# Nanobody mutants against a PRC-barrel protein

The target is a PRC-barrel domain containing protein from unclassified Halobacteriales.

Target sequence, possibly a single domain: MLEESDEGKTVLRADDEQVGTIDRVEHGTAYIDAEEGLLEGLKSMLGDEGDGTYSLVGTDVEEITDEEVRLRRKE

Starting nanobody, numbered sequentially along the chain: QVQLQESGGGLVQAGGSLRLSCAASGISISGQRLAWYRQTPGKQRERIAIIWRNGRKFYVDSVKGRFTISRDDAKNTMYLQMNSLIPEDTAVYYCNLRDYEGIYANDFWGRGTQVTVSS

Here is the predicted structure of the unmutated complex.
Amino acid sequence: MLEESDEGKTVLRADDEQVGTIDRVEHGTAYIDAEEGLLEGLKSMLGDEGDGTYSLVGTDVEEITDEEVRLRRKE
Amino acid sequence: QVQLQESGGGLVQAGGSLRLSCAASGISISGQRLAWYRQTPGKQRERIAIIWRNGRKFYVDSVKGRFTISRDDAKNTMYLQMNSLIPEDTAVYYCNLRDYEGIYANDFWGRGTQVTVSS
Repeated sequence: MLEESDEGKTVLRADDEQVGTIDRVEHGTAYIDAEEGLLEGLKSMLGDEGDGTYSLVGTDVEEITDEEVRLRRKE
Repeated sequence: QVQLQESGGGLVQAGGSLRLSCAASGISISGQRLAWYRQTPGKQRERIAIIWRNGRKFYVDSVKGRFTISRDDAKNTMYLQMNSLIPEDTAVYYCNLRDYEGIYANDFWGRGTQVTVSS
């Protein structure tokens, strides 16, 4: 699902808040370049990889468009 | 040793154009995210353009439509074409290479090149 072609896409929360950008995709895991000041909000929604690094995998994603990756609401 | 060296800066009249280059040595730019930043005195360094390894580009609104980032992986060089320059574009311009080691990103920076746009 998540691929190298998704690098550079905008990451949106389910409520349309932009939280960052796909910076790199490796083996189906996307690493996020988070918006300044939104890092803590991103931590509450995504897995914290430790050391402040944030990632998402296909099960985190509701929809991928040409320009955006929309995250699922956290259950 | 990784080095990034910017060139192409200088003095230009408003409305003019410049092309900045960033030559890398000690590391290949192939497969890496590249960016241009700029900084004016007393302000934080601003990321103005990004190019990912897949060729996708991002620009901040203040330069969109006027600036073009590009890469030539065979020459190990990134470029910033700057058109329709205005005095507000006056800054030191830095190139950035983001190299990934697993989940960790390592940023490398050039020394900067001055661009001065006269009215």

All structures and outcomes here are computed predictions, untested by experiment.

## 1. What happens with R53T and Y100N?

The nanobody's Arg53, in CDR2, forms salt bridges with target Glu4, Glu7 and Glu26, while its Tyr100, in CDR3, hydrogen-bonds to target Asp23. The mutant comes out far behind the starting design in the prediction, with no reliable placement. Lost charge pairing and a lost ring could both contribute.

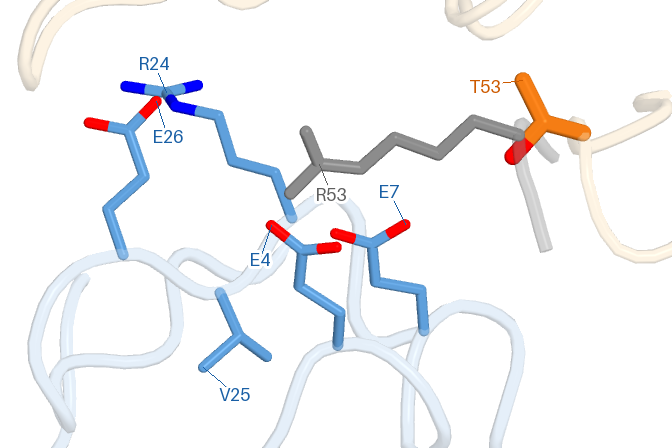
R53T near target Glu4, Glu7 and Glu26, with the old side chain gray, the new one orange and target residues blue. Only one of the repeated predictions is pictured each time, with dashes for its possible hydrogen bonds; the text follows the consensus of the predictions, so the two can differ.

## 2. How do W52Y and R98N fare?

Trp52 in CDR2 rests against target Glu7, Gly8 and Asp23, hydrogen-bonding to the last. Arg98 in CDR3 pairs with target Asp23 and Asp33. The calculation strongly disfavors this mutant and cannot settle on a complex. Both swaps may loosen the hold on Asp23.

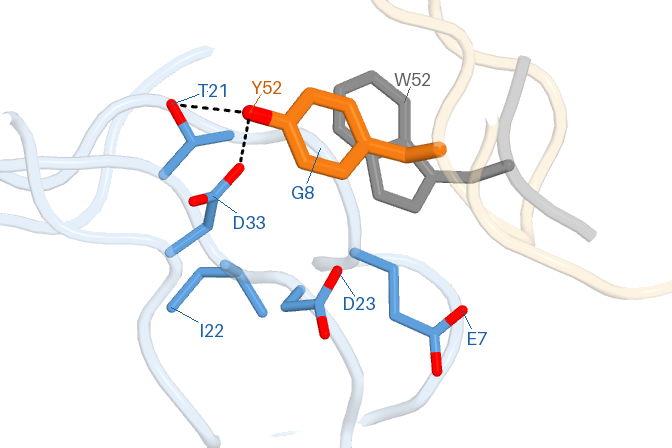
W52Y beside target Glu7, Gly8 and Asp23.

## 3. What does Y100F do alone?

Tyr100 lies against target Asp23 and Arg24 and hydrogen-bonds to the aspartate. With phenylalanine there, the modelled interaction gets weaker. The ring still touches both residues, but the hydrogen bond is gone, suggesting that tyrosine's hydroxyl matters.

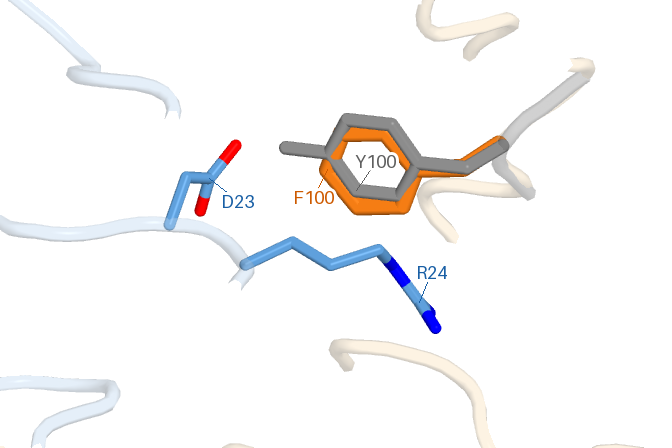
Y100F beside target Asp23 and Arg24.

## 4. What about R53Y with R56N?

Arg53 faces the target's glutamate cluster. Arg56, also in CDR2, pairs with target Glu67 and hydrogen-bonds to the backbone of Ser5, Glu7 and Asp66. The mutant falls far behind in the prediction, and its position is uncertain. Removing positive charge probably suits this acidic surface poorly.

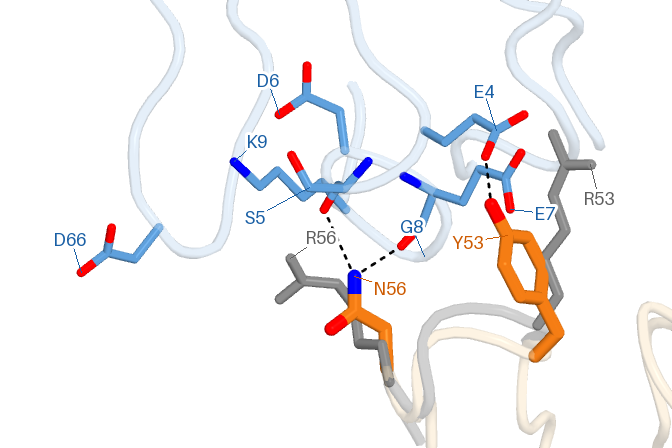
R53Y and R56N near target Glu4, Glu7, Lys9 and Asp66.

## 5. Where do W52N and Y100Q lead?

Trp52 and Tyr100 each bring a ring and a hydrogen bond to target Asp23. The modelled interaction gets much weaker, and no dependable arrangement emerges. Amides can also donate hydrogen bonds, but they may lack the shape and surface needed here.

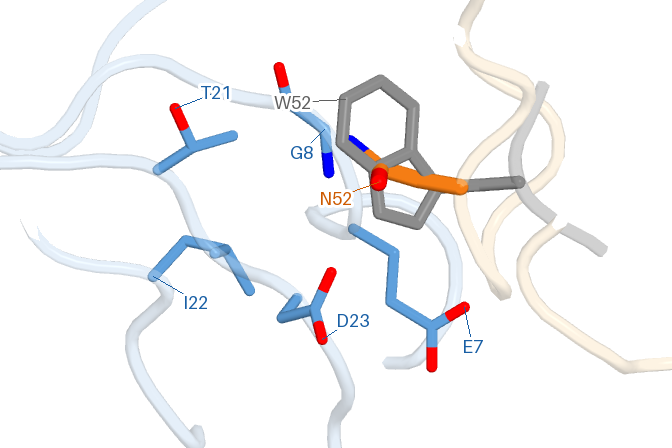
W52N, laid onto the earlier design's pose, near target Glu7, Gly8 and Asp23.

## 6. What does Y104H change?

Tyr104, in CDR3, leans against target Asp51. This mutant comes out ahead in the prediction and becomes the working design. The smaller histidine only grazes Asp51, so the contacts do not explain the gain.

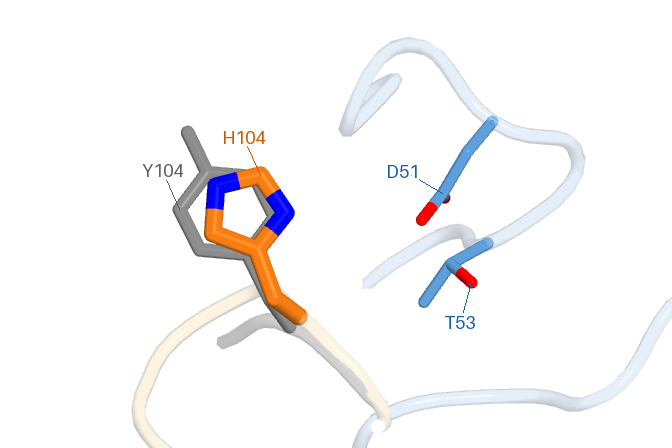
Y104H near target Asp51 and Thr53.

## 7. How do F58L and I103T play out?

Phe58 in CDR2 has no consistent target contact, and Ile103 in CDR3 touches target Glu49 in the working design. The calculation favors the mutant, so both swaps are kept. Leu58 also lacks steady contact, while Thr103 sits against target Tyr31. That shift may help, though neither swap is tested alone.

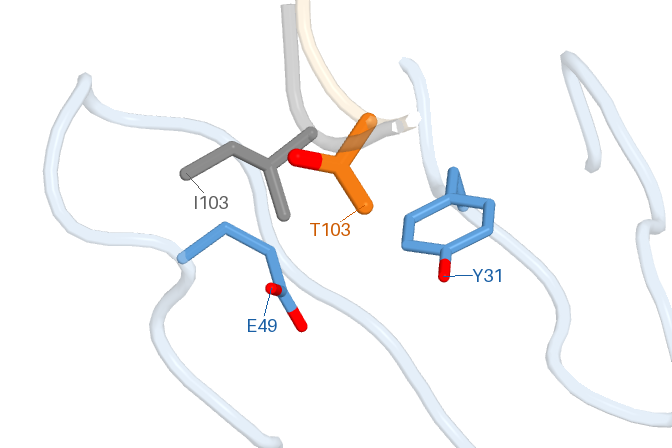
I103T near target Tyr31 and Glu49.

## 8. What comes of T103P and A105P?

Thr103 touches target Tyr31, while nearby Ala105 has no lasting partner. The modelled interaction gets stronger, and both prolines join the working design.

Pro103 contacts target Tyr31 and Glu49, Pro105 brushes Asp51 and Thr53, and the nanobody's Tyr100 now reaches Tyr31 too. Proline restricts the backbone, so the pair may hold CDR3 in a shape that fits.

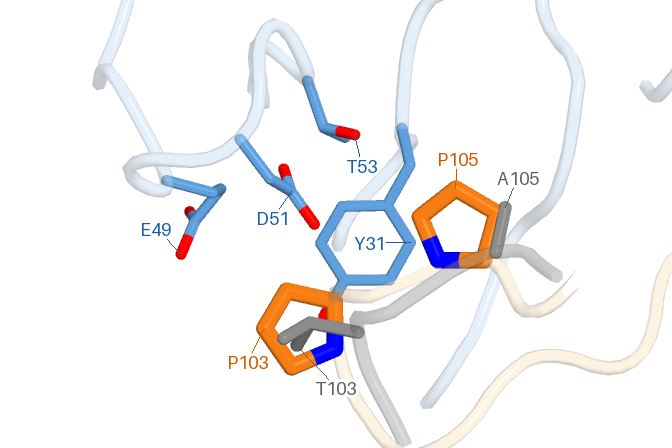
T103P and A105P near target Tyr31, Glu49, Asp51 and Thr53.

## 9. What is the effect of Y100D and P103A?

Tyr100 hydrogen-bonds to target Asp23 and touches Arg24 and Tyr31, while Pro103 meets Tyr31 and Glu49. The mutant lands far behind the working design in the prediction.

Ala103 keeps proline's contacts. Asp100 makes a backbone hydrogen bond with Arg24, but gives up the ring and puts negative charge beside Asp23. That makes it the likelier cause, although a looser loop could contribute.

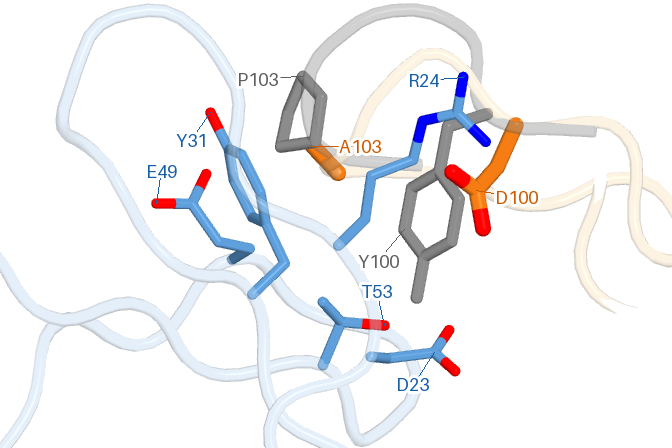
Y100D and P103A near target Asp23, Arg24, Tyr31 and Glu49.

## 10. How does the design respond to R56Y and G102N?

Arg56 binds target Glu67 and nearby backbone, and Gly102 in CDR3 lightly touches target Tyr31. The calculation strongly disfavors the pair. Tyr56 retains only contact with target Gly8, and Asn102 has no steady partner. Trp52 gains a hydrogen bond to the backbone of target Ile22, apparently too little to offset these losses.

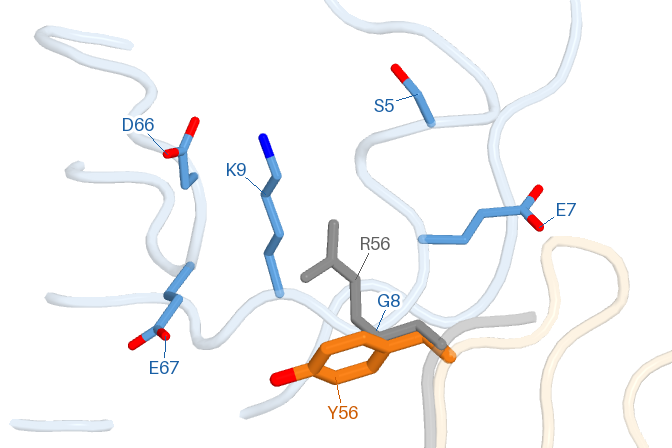
R56Y near target Ser5, Glu7, Gly8, Asp66 and Glu67.

## 11. What follows from R53E and N54Y?

Arg53 sits among the target's glutamates, and its neighbor Asn54 hydrogen-bonds to the backbone of target Glu4 and Glu7. The modelled interaction gets far weaker, leaving no trustworthy pose. Glu53 would probably be repelled, and a bulky Tyr54 may not fit against that backbone.

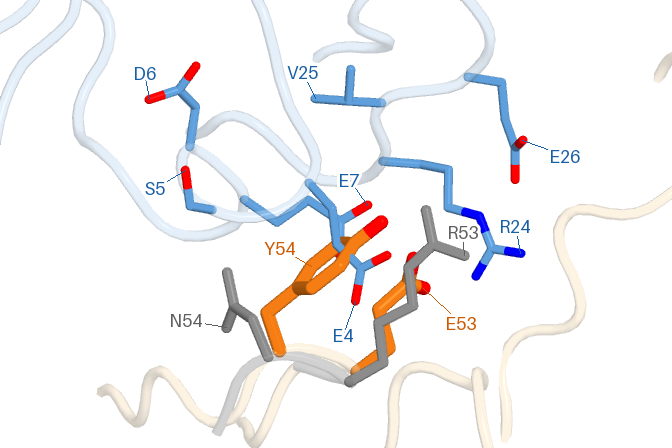
R53E and N54Y, laid onto the earlier design's pose, near target Glu4, Glu7 and Glu26.

## 12. Do Q32H and D99V make a difference?

Gln32 in CDR1 skims target Arg24, and Asp99 in CDR3 has no regular contact. The mutant comes out about level in the prediction, so the working design stands. His32 and Val99 are just as peripheral, which probably explains the tolerance.

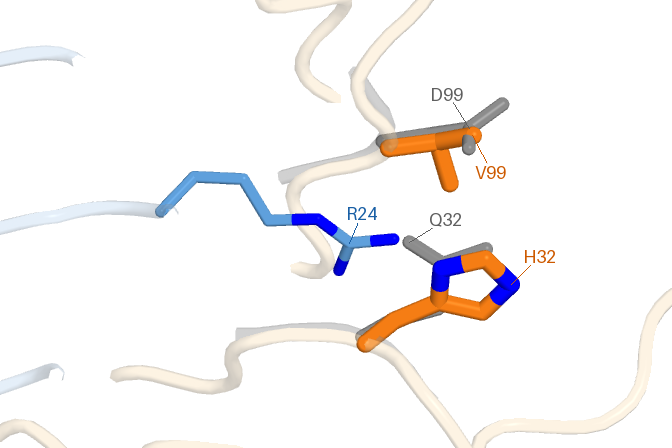
Q32H and D99V with target Arg24.

## 13. How do G102S and P105L turn out?

Gly102 grazes target Tyr31, as Pro105 does Asp51 and Thr53. This mutant trails far behind in the prediction.

Ser102 has no stable contact, and Leu105 moves against target Arg24, which loses its contacts with the nanobody's Gly31 and Arg53. Elsewhere, Arg47 gains a salt bridge to target Glu35, and Tyr100 a hydrogen bond to the backbone of Asp23. Replacing glycine and proline may reshape CDR3 enough to disturb the wider interface.

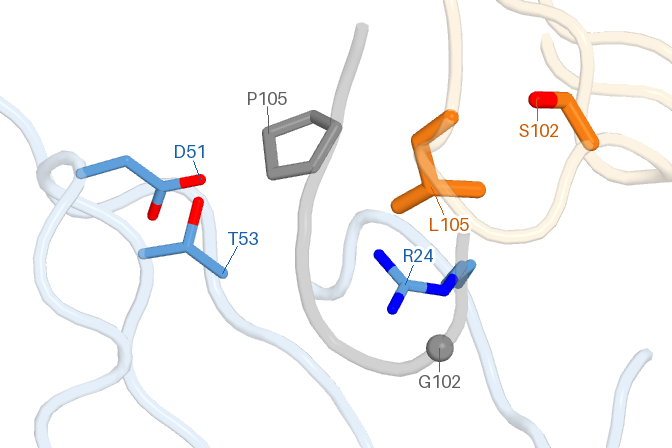
G102S and P105L near target Arg24, Asp51 and Thr53.

## 14. What do R53S and P105K bring?

Arg53 pairs with the target's glutamates and hydrogen-bonds to its Val25 backbone, while Pro105 lightly meets target Asp51 and Thr53. The modelled interaction becomes much weaker.

Ser53 merely brushes Glu7. Lys105 gains a salt bridge to target Asp33 and a hydrogen bond to Asp51's backbone, and Asn54 now bonds to target Ser5's backbone. These additions seemingly cannot make up for losing the arginine, the proline or both.

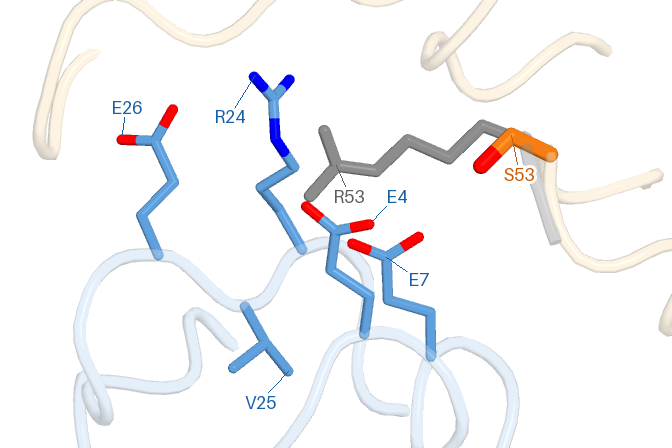
R53S near target Glu4, Glu7 and Glu26.

## 15. What happens with N54D and R98L?

Asn54 bonds to the backbone of target Glu4 and Glu7, and Arg98 pairs with target Asp23. The mutant is heavily disfavored by the calculation, which cannot place it reliably. Both swaps make the nanobody more negative against an acidic surface, and aspartate lacks asparagine's side-chain hydrogen-bond donor.

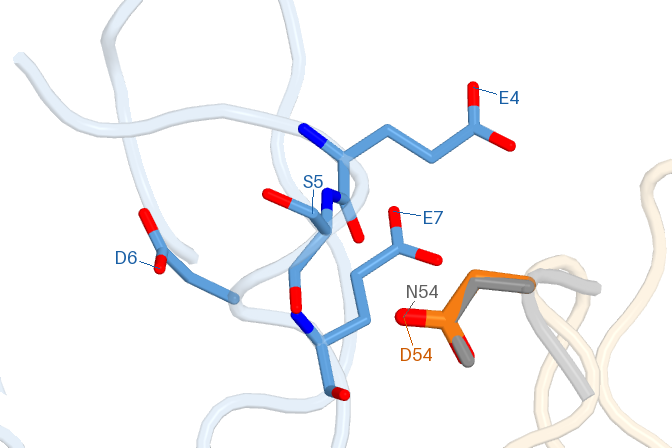
N54D, laid onto the earlier design's pose, near target Glu4 through Glu7.

## 16. And with N54G and R98Y?

These swaps replace the same residues, which hold the target's Glu4 and Glu7 backbone and its Asp23 side chain. The mutant comes out far behind in the prediction, again without a convincing complex. No acid is introduced this time, so losing the amide, the arginine or both seems costly in itself.

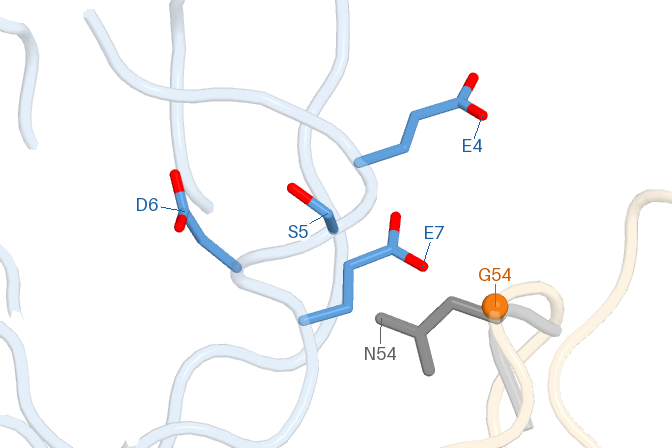
N54G near target Glu4 through Glu7.

## 17. Does G31S matter?

The nanobody's Gly31, in CDR1, hydrogen-bonds through its backbone to target Arg24. The modelled interaction stays about the same, and the swap is not kept. Ser31 makes the same bond, probably because it needs no particular side chain.

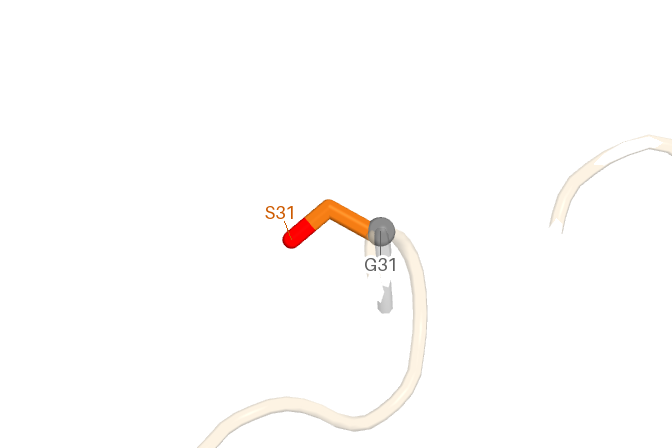
G31S, with no target residue close enough to be drawn.

## 18. How do R53N and P105H fare?

Arg53 engages target Glu4, Glu7 and Glu26, while Pro105 sits lightly by target Asp51 and Thr53. The calculation strongly disfavors this mutant.

Asn53 only skims Glu7, whereas His105 rests against Asp51 and hydrogen-bonds to Thr53. Trp52 loses contact with target Thr21, and its hydrogen bond to the target backbone shifts from Asp23 to Ile22. The missing salt bridges are a likely cause, though losing proline may also count.

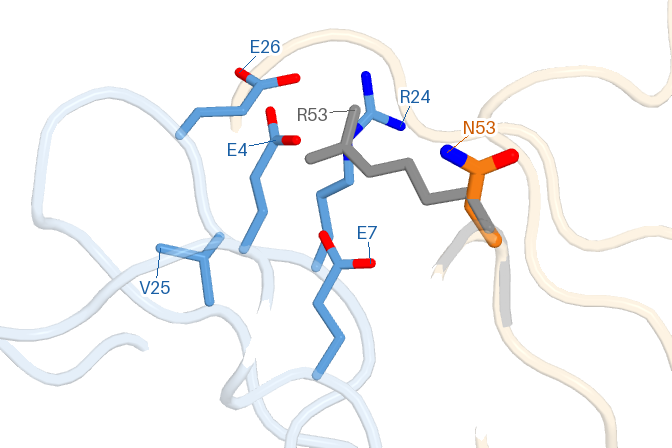
R53N near target Glu4, Glu7 and Glu26.

## What does this target want from a binder?

The best design is mutant 8, carrying F58L, I103P, Y104H and A105P. It comes out far ahead of the start in the prediction, with a confidently modelled interface.

Its sequence: QVQLQESGGGLVQAGGSLRLSCAASGISISGQRLAWYRQTPGKQRERIAIIWRNGRKLYVDSVKGRFTISRDDAKNTMYLQMNSLIPEDTAVYYCNLRDYEGPHPNDFWGRGTQVTVSS

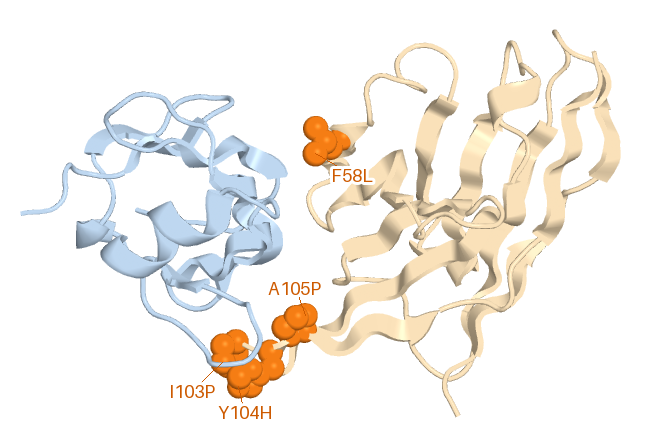
The final complex, with the target pale blue, the nanobody pale orange and side chains that differ from the start as orange spheres.

The predictions favor positive charge facing the target's acids. Arg53 meets Glu4, Glu7 and Glu26, Arg56 meets Glu67, and Arg98 meets Asp23. The untested Arg33 and framework Arg47 both pair with target Asp33. Rings that also donate hydrogen bonds, Trp52 and Tyr100, suit target Asp23, while Asn54's small amide suits the backbone at Glu4 and Glu7. Among these positions, only Tyr100 is changed alone, so the other preferences are inferred from paired swaps.

In CDR3, the calculation favors glycine at 102, prolines at 103 and 105, and histidine at 104, which in the final model touches target Glu49 and hydrogen-bonds to Asp51. Nanobody positions 31, 32 and 99 tolerate the swaps tried.

The predictions argue against removing the interface arginines or rings, placing acids near the target's own, or trading Gly102 and Pro105 for larger side chains, even ones that add contacts.